Biochemist: The target is an Actinomyces thioredoxin, and the site mixes an exposed tryptophan and other nonpolar groups with bare backbone and basic side chains. How does an antibody cover the greasy parts while satisfying the polar ones? Here are the sequences, numbered sequentially along each chain.

Target: MPHCKALRGDDFEVAVAASELPVVVDFWAAWCGPCRQIAPAVEELAQEMQAQARFYKVDVDANPDIARMHGIKTIPTFLVFRGNQVVHRFGGARPKAAMRQEILRTLR

Starting antibody Fv: VH: QVQLQQSAAELARPGASVKMSCKASGYTFTDYAMHWIKQRPGQGLEWIGYIQPEFDFTEYNQKFRDKTTLTADKSSSTAYMQLSSLTSEDSAVYYCARFDFLRRSFDYWGQGTLVTVSA VL: QAVVTQESALTTSPGETVTLTCRSSTGAVITKKSANWVQEKPDHLFTGLIGGTSNRVPGVPARFSGSLIGDKAALTITGAQTEDEAIYFCALGGMGGLVFGGGTKLTVL

Backbone model:
């Protein structure tokens, strides 16, 4: 079972709002080369950081309303949530260590 | 009106560098990736790479990775491409083109910058 | 590396329907490689027509449509007009890893 789980439709709001941990959401699409390039590293982070954050991914082709609602204008884009609030966003196909640092800054 | 206005033609010697610009207007610059495309006579189009101004992130076609540097200045809504170590193979017209994430399309193109490399 | 193949030239007449095609040499799944169609008119005037295989750029006339036909991306012009005489490039690969075809010169007589 992957540690970075796919979210769809109405599951998004429930999963994000119910989490006691910060939630990292990877917005991606199958046609996005950079998204596919970093997917293994995102899964590794999800496994390694599972005590610190919950990881999900959202396919923007399957969920265009979620992407629009959160102002996703390029991919890959990562949003970090605490409760229902976005506390950080970052993007681009970055090295695993750089992505980890972006997430860690939100853990205080 | 979305417009991409590119800088004037460049004449350069082999081994030199040139830096060209693509000034965007009529939209929010950081909302769109800017791609660069090379056109040589009789050779069609080659994709060079793009810059994502929101995150200052670049991706290059491997063929051009050691040849090109893509940058952007958000305050002036201008993307730049620098070509280094010029050879005759670099003589071409270079275009910037905007990528629309929602439609996955290259909807607006600049008018092109001609680079001529002559000994 | 994939090669993207297009017809080198096509001829049509005003009012006719013409279809241009675009395929990858590797037979790659088109749904994972968005197709783009771009028009070049004289004096290096480029405009986008279609992205994401079928999404028309706003302002592009409705006679232009994009689709898949078998393993190829297709640009169909329904009711061609003399102003549609141009070179049409397709590109496969979506956002990154983009490869352009050699272009199709469309003549409208």
């Amino acid at each position: 079972m992957p540690h970075c789980k796919a979210l769809r439709g109405d599951d998004f709001e429930v999963a994000v709002a119910a989490s006691e941990l910060p939630v990292v959401v990877d917005f991606w699409a199958a046609w996005c080369g950079p998204c596919r390039q970093i997917a293994p590293a995102v899964e590794e982070l999800a496994q390694e950081m599972q005590a610190q954050a919950r990881f999900y991914k959202v396919d923007v082709d399957a969920n265009p309303d979620i992407a629009r609602m959160h102002g996703i204008k390029t991919i890959p884009t990562f949003l970090v949530f605490r409760g229902n609030q976005v506390v950080h966003r970052f993007g681009g196909a970055r090295p695993k260590a750089a992505m980890r640092q972006e997430i860690l800054r939100t853990l205080r | 009106q979305v417009q991409l206005q590119q800088s004037a033609a460049e004449l350069a010697r082999p081994g030199a560098s040139v830096k060209m610009s693509c000034k965007a207007s009529g939209y929010t610059f950081t909302d769109y990736a800017m791609h660069w495309i090379k056109q040589r006579p009789g050779q069609g189009l080659e994709w060079i790479g793009y810059i994502q101004p929101e995150f200052d992130f670049t991706e290059y076609n491997q063929k051009f990775r050691d040849k090109t540097t893509l940058t952007a200045d958000k305050s002036s809504s201008t993307a730049y491409m620098q070509l280094s170590s010029l050879t005759s193979e670099d003589s071409a017209v270079y275009y910037c083109a905007r990528f629309d994430f929602l439609r996955r399309s290259f909807d607006y193109w600049g008018q092109g910058t001609l680079v001529t490399v002559s000994a | 590396q994939a090669v993207v193949t297009q017809e080198s030239a096509l001829t049509t007449s005003p009012g006719e329907t013409v279809t241009l095609t675009c395929r990858s040499s590797t037979g790659a799944v088109i749904t994972k490689k968005s197709a783009n169609w771009v028009q070049e008119k004289p004096d290096h005037l480029f405009t986008g027509l279609i992205g994401g295989t079928s999404n028309r750029v706003p302002g592009v006339p409705a006679r232009f449509s994009g689709s898949l036909i078998g393993d190829k991306a297709a640009l169909t012009i329904t009711g061609a007009q003399t102003e549609d005489e141009a070179i049409y490039f397709c590109a496969l690969g979506g956002m990154g890893g983009l490869v352009f075809g050699g272009g199709t010169k469309l003549t409208v007589l």

Structural biologist: Every structure and outcome here comes from a prediction model, and real binding may differ. Initially, heavy-chain F101 in CDR-H3 lies against target W31, V60 and I72 through I75. Heavy-chain F99 and R104 and light-chain M95 also meet W31. In CDR-H2, F55 rests on target T74, F90 and G91, while E54 pairs with target R89. Each candidate is compared with the parent, the best design so far.

Biochemist: What happens with heavy-chain F to Q at position 55, F to V at 101 and R to M at 104?

Structural biologist: Predicted binding is much weaker, with no reliable placement of the antibody. Two aromatic contacts disappear along with the charge that pairs R104 with target D61, so the blame cannot be assigned.

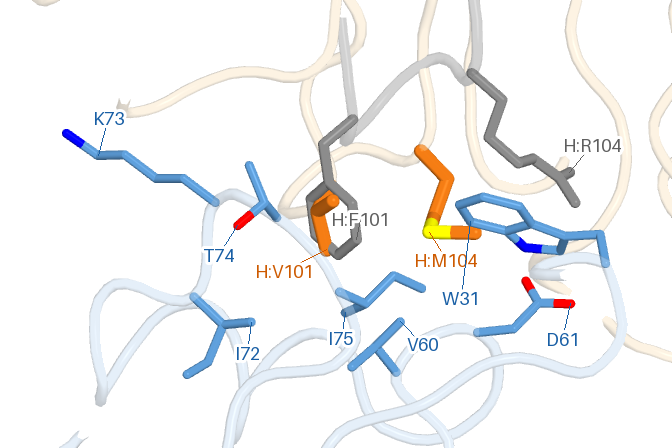
Heavy-chain F to V at 101 and R to M at 104, old side chains gray and new orange, with target W31, D61 and neighbors in blue. These views use one predicted model apiece and draw its polar contacts as dashes; the text goes by what most predictions agree on, which may be fewer bonds.

Biochemist: And heavy-chain F to I at position 55 with R to T at 104?

Structural biologist: Predicted binding is sharply reduced, again without a trustworthy complex. Branched isoleucine may fit poorly where a flat ring lies over target G91, and threonine cannot replace arginine's reach or charge.

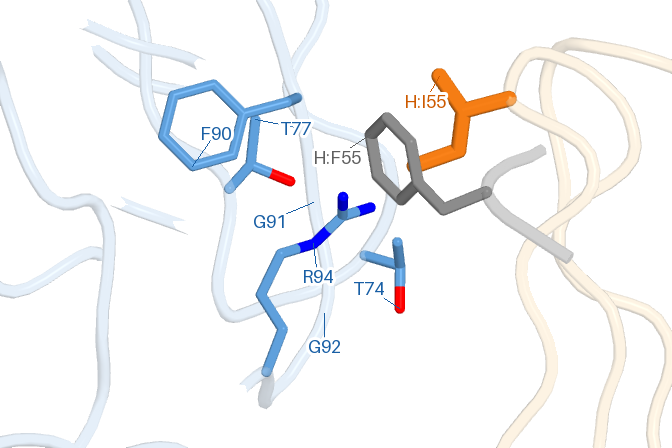
Heavy-chain F to I at 55, with target T74, F90 and G91.

Biochemist: What about heavy-chain F to K at position 99 and R to M at 104?

Structural biologist: That is expected to hurt badly. Both original residues touch target W31, and lysine may bring an unpartnered charge beside that ring. The docking is too uncertain to tell.

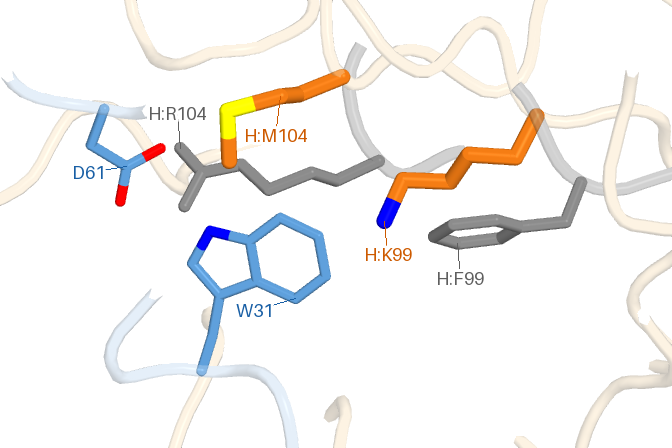
Heavy-chain F to K at 99 and R to M at 104, with target W31 and D61.

Biochemist: Suppose we take heavy-chain F to Y at position 101, with light-chain K to R at 32 and S to G at 34.

Structural biologist: Predicted binding is weaker, and no pose is convincing. Tyrosine adds a hydroxyl among largely nonpolar neighbors, which could be costly. However, both original CDR-L1 residues graze target W31, so they may matter too.

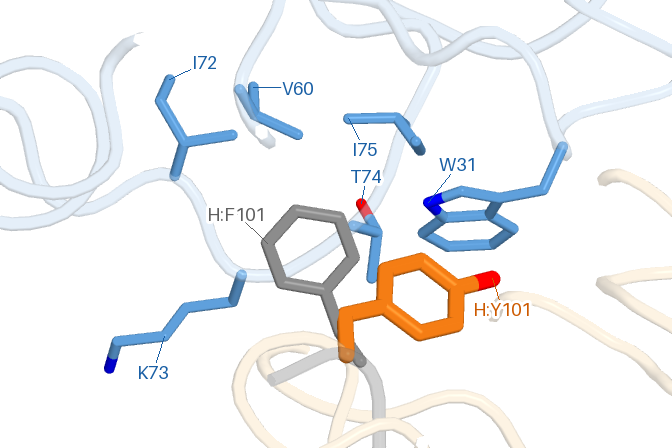
Heavy-chain F to Y at 101, with target W31, V60 and I72 through I75.

Biochemist: How about heavy-chain A to G at position 33 and F to N at 99?

Structural biologist: The pair is predicted to impair binding severely, leaving the arrangement unresolved. Asparagine offers target W31 a small polar amide instead of a ring. A33 has no lasting target contact, though glycine might loosen CDR-H1.

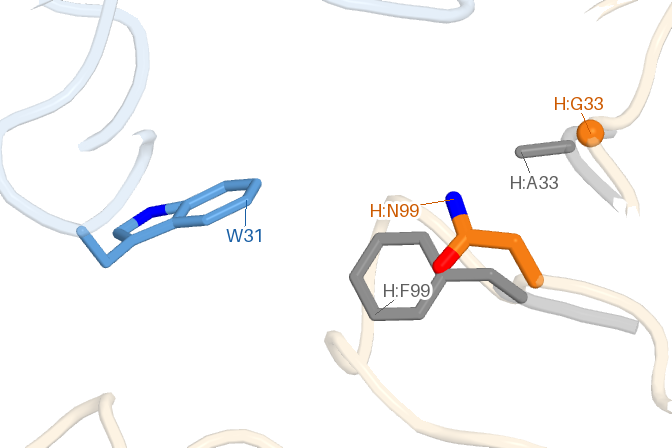
Heavy-chain A to G at 33 and F to N at 99 near target W31, with the variant overlaid on the parent's pose.

Biochemist: What of heavy-chain F to L at position 106 and light-chain K to E at 32?

Structural biologist: Predicted binding is improved, and this becomes the parent. Neither residue at 106 holds the target. Light-chain E32 skims target A30 as well as W31, and light-chain M95 gains contact with target I75. The charge reversal might suit nearby target R36, but no salt bridge appears.

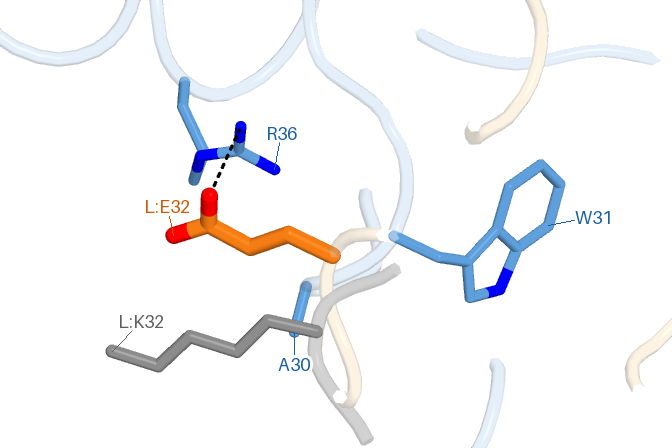
Light-chain K to E at 32, with target A30, W31 and R36.

Biochemist: From there, heavy-chain F to L at position 57 and E to L at 59?

Structural biologist: Predicted binding is far weaker, with no dependable pose. In the parent, F57 covers target G92 and A93, and E59 brushes target P34. Leucine might seem suited to such nonpolar partners, so those contacts offer little explanation.

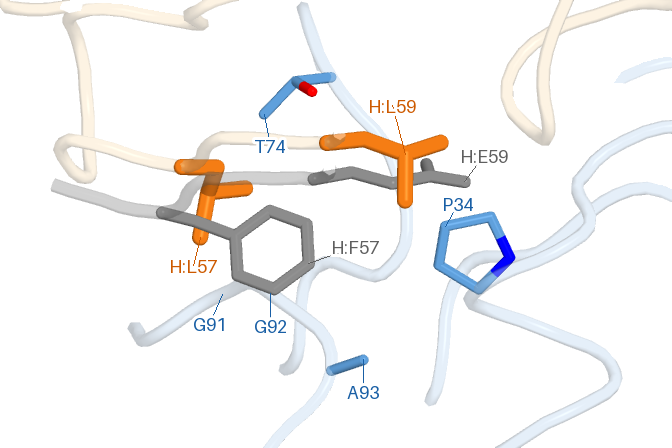
Heavy-chain F to L at 57 and E to L at 59, with target P34, G92 and A93.

Biochemist: And heavy-chain E to D at position 54 with light-chain E to Q at 32?

Structural biologist: These are expected to hurt. D54 keeps the salt bridge to target R89, and Q32 keeps the faint contacts with target A30 and W31. Shorter reach or lost charge could matter, but the contacts do not show it.

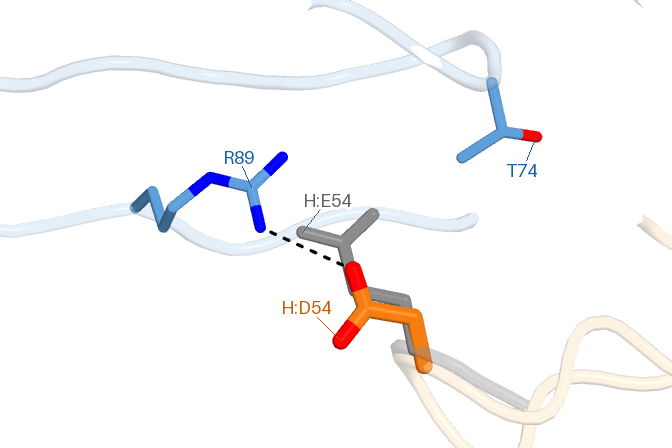
Heavy-chain E to D at 54, with target T74 and R89.

Biochemist: What do heavy-chain A to I at position 33 and F to S at 57 do?

Structural biologist: They are predicted to boost binding, and both carry forward. I33 makes no consistent target contact, and S57 only grazes target G92 and A93. Their neighbors adjust: heavy-chain F55 trades target T74 for G92, heavy-chain E54 hydrogen-bonds to T74, and light-chain M95 reaches target C32. Perhaps the redistributed bulk lets CDR-H2 settle differently.

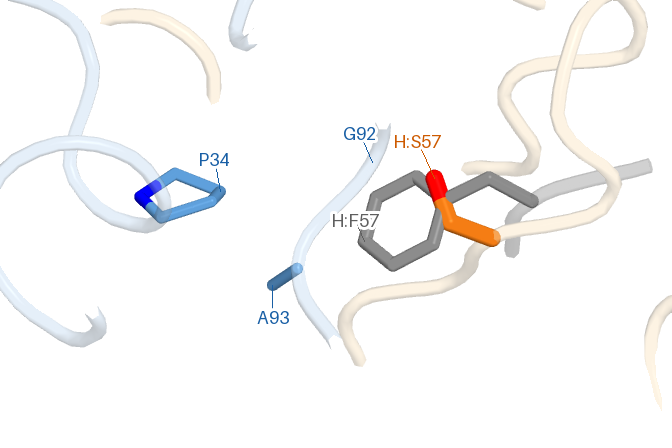
Heavy-chain F to S at 57, with target P34, G92 and A93.

Biochemist: Consider heavy-chain Y to L at position 50 and F to H at 55, plus light-chain T to K at 31.

Structural biologist: Predicted binding is greatly reduced, and the antibody shifts. F55 spans target T77 and F90 through G92, whereas the more polar histidine keeps only G92. L50 meets target W31 instead of brushing P34, and light-chain 31 stays clear. Heavy-chain Q52 and E54 lose their hydrogen bonds to target T74, and a new salt bridge from heavy-chain D31 to target K73 apparently cannot compensate.

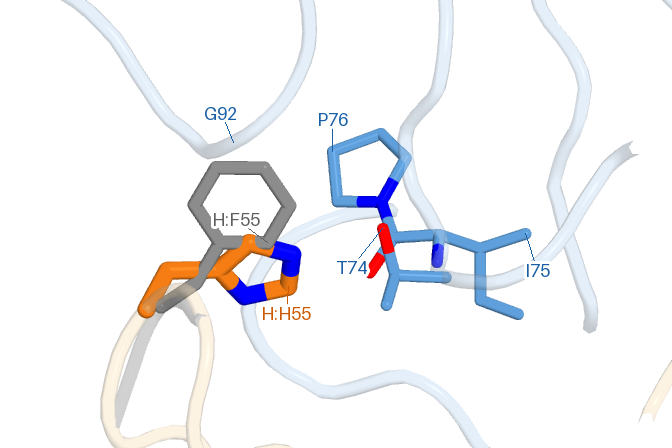
Heavy-chain F to H at 55, with target T74, P76 and G92 and the parent overlaid on the new pose.

Biochemist: What about heavy-chain D to L at position 31 and F to L at 101?

Structural biologist: Predicted binding is much weaker. Yet L101 retains target W31, T74 and I75 and adds I72 and K73, so touching more residues is no guarantee. L31 still meets target K73 but cannot complement its charge, a possible cost. Heavy-chain E54 also loses its hydrogen bond to T74.

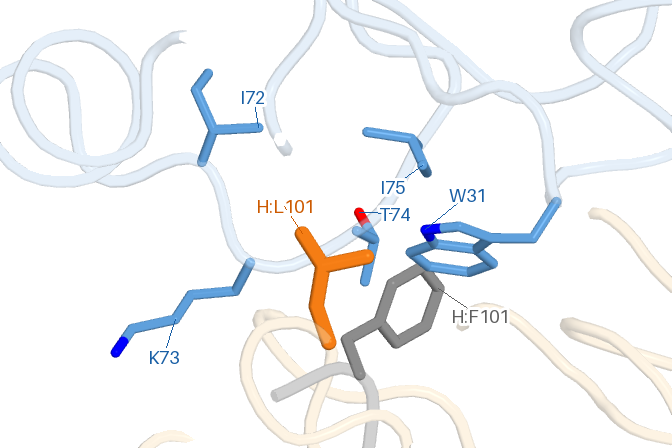
Heavy-chain F to L at 101, with target W31 and I72 through I75.

Biochemist: And heavy-chain E to N at position 54 with light-chain G to M at 94?

Structural biologist: That is predicted to diminish binding greatly. Neutral N54 still hydrogen-bonds to target T74 but gives up the salt bridge to R89, a plausible cause. M94, like the glycine, merely skims target W31. Elsewhere, heavy-chain F99 leaves W31, and heavy-chain Q52 and F101 lose interactions with T74.

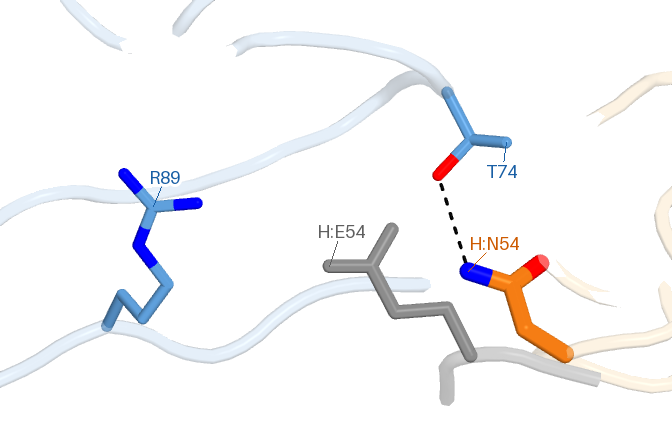
Heavy-chain E to N at 54, with target T74 and R89.

Biochemist: How do heavy-chain Y to R at position 32 and F to L at 55 fare?

Structural biologist: They are expected to hurt considerably. R32 loses tyrosine's slight contact with target T74, and L55 retains only G91 from the ring's footprint. Heavy-chain D31 gains a salt bridge to target K73, but E54 loses its bridge to R89, and both Q52 and E54 stop hydrogen-bonding to T74. The ring may help hold the whole loop in place.

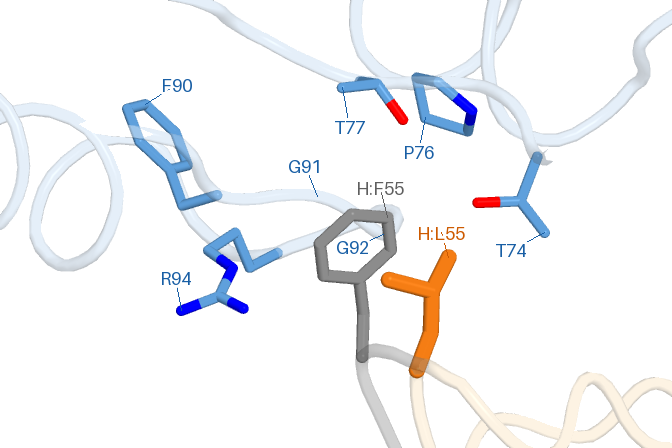
Heavy-chain F to L at 55, with target T74, T77 and F90 through G92.

Biochemist: Take heavy-chain D to S at position 31 and E to D at 54, with light-chain E to Q at 32.

Structural biologist: Predicted binding is reduced. S31 stays against target K73, and Q32 now rests on target A30 and R36. D54 keeps the bridge to target R89 but misses T74. Two acidic groups vanish near basic target residues, which may outweigh the added contact.

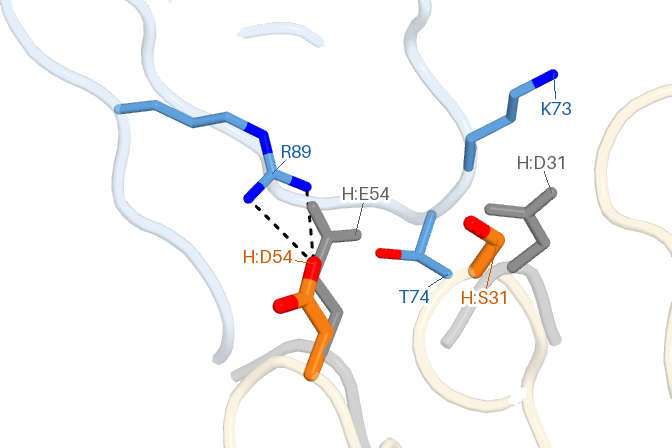
Heavy-chain D to S at 31 and E to D at 54, with target K73, T74 and R89.

Biochemist: What happens with heavy-chain F to T at position 101 and R to K at 103?

Structural biologist: Predicted binding is stronger, giving a new parent. Threonine meets target W31, T74 and I75 just as phenylalanine does, so a ring seems unnecessary here. Position 103 remains out of contact, and heavy-chain E54 loses its hydrogen bond to T74, suggesting that bond is dispensable. The contacts leave the gain unexplained.

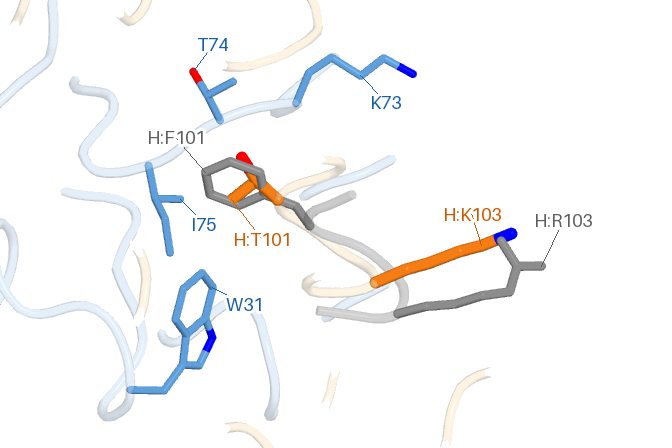
Heavy-chain F to T at 101 and R to K at 103, with target W31, T74 and I75.

Biochemist: And heavy-chain F to L at position 55 with F to E at 99?

Structural biologist: These are predicted to impair binding severely, and no credible complex emerges. Leucine replaces a ring spanning target T77 and R89 through G91, while glutamate substitutes a charge for the ring beside target W31. Either could be responsible.

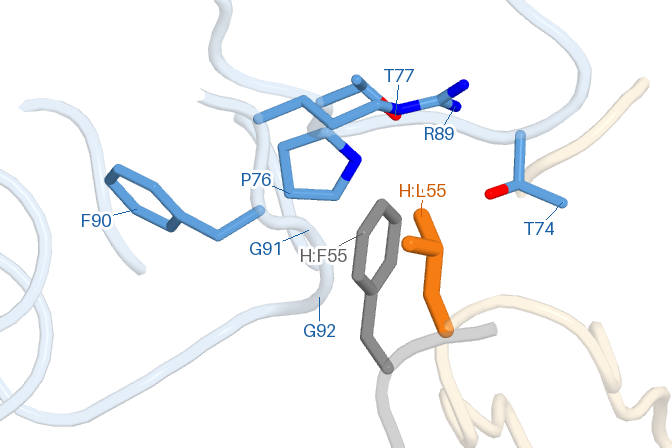
Heavy-chain F to L at 55, with target T77 and R89 through G91.

Biochemist: What about heavy-chain D to E at position 100, with light-chain G to I at 94 and L to A at 98?

Structural biologist: Together they are expected to help, and all are kept. None of the new residues steadily touches the target, so the effect is probably indirect. Light-chain M95 gains a backbone-to-backbone hydrogen bond with target G33, and heavy-chain E59 settles against target P34. That comes despite heavy-chain F99 leaving W31, T101 leaving I75, and R104 losing its salt bridge to D61.

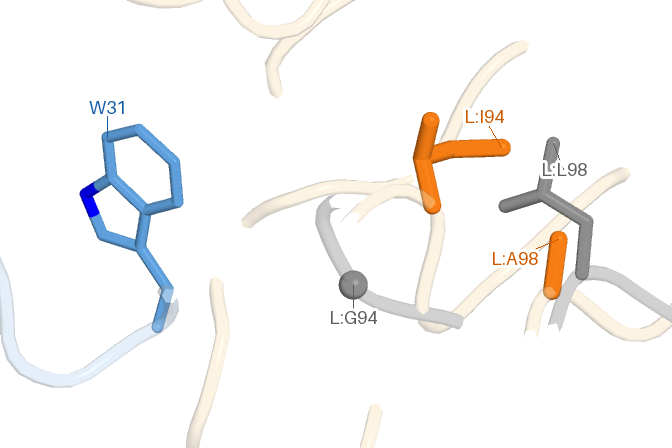
Light-chain G to I at 94 and L to A at 98, with target W31.

Biochemist: Which design comes out best overall?

Structural biologist: That last candidate, with a confidently modelled interface and predicted binding much stronger than at the start. It carries heavy-chain I33, S57, E100, T101, K103 and L106, and light-chain E32, I94 and A98.

Final design: VH: QVQLQQSAAELARPGASVKMSCKASGYTFTDYIMHWIKQRPGQGLEWIGYIQPEFDSTEYNQKFRDKTTLTADKSSSTAYMQLSSLTSEDSAVYYCARFETLKRSLDYWGQGTLVTVSA VL: QAVVTQESALTTSPGETVTLTCRSSTGAVITEKSANWVQEKPDHLFTGLIGGTSNRVPGVPARFSGSLIGDKAALTITGAQTEDEAIYFCALGIMGGAVFGGGTKLTVL

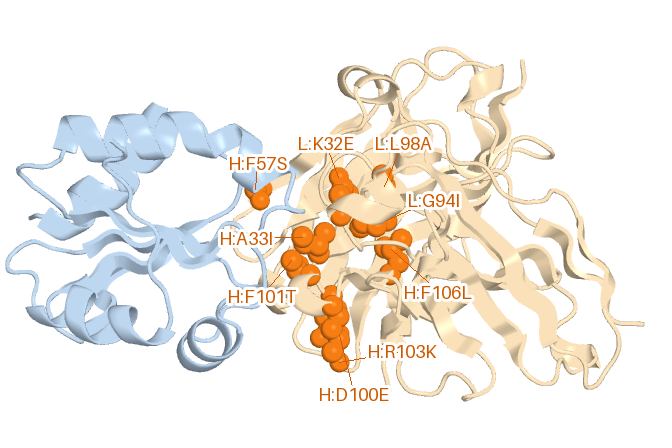
The whole final complex, target pale blue and antibody pale orange, with side chains that differ from the start as orange spheres.

Biochemist: So what does this target want from a binder?

Structural biologist: The predictions favor phenylalanine at heavy-chain 55, lying over target T77 and R89 through G91, with a backbone hydrogen bond to R94. Around it, they favor heavy-chain E54 for target R89, Q52 as a polar partner for T74, and D31 beside K73. Target W31 is covered by compact heavy-chain T101, long R104 and light-chain M95, which also meets target C32, G33 and P34. Heavy-chain L102 adds nonpolar contact with target V60, and E59 lies against P34. Small serine serves at heavy-chain 57, at least alongside I33.

The predictions argue against replacing heavy-chain F55 or R104, shortening or neutralizing E54, stripping the charge from D31, or putting polar residues at 99. Since every candidate combines mutations, these are patterns rather than isolated effects, and residues making little target contact deserve attention too, as they feature in every predicted gain.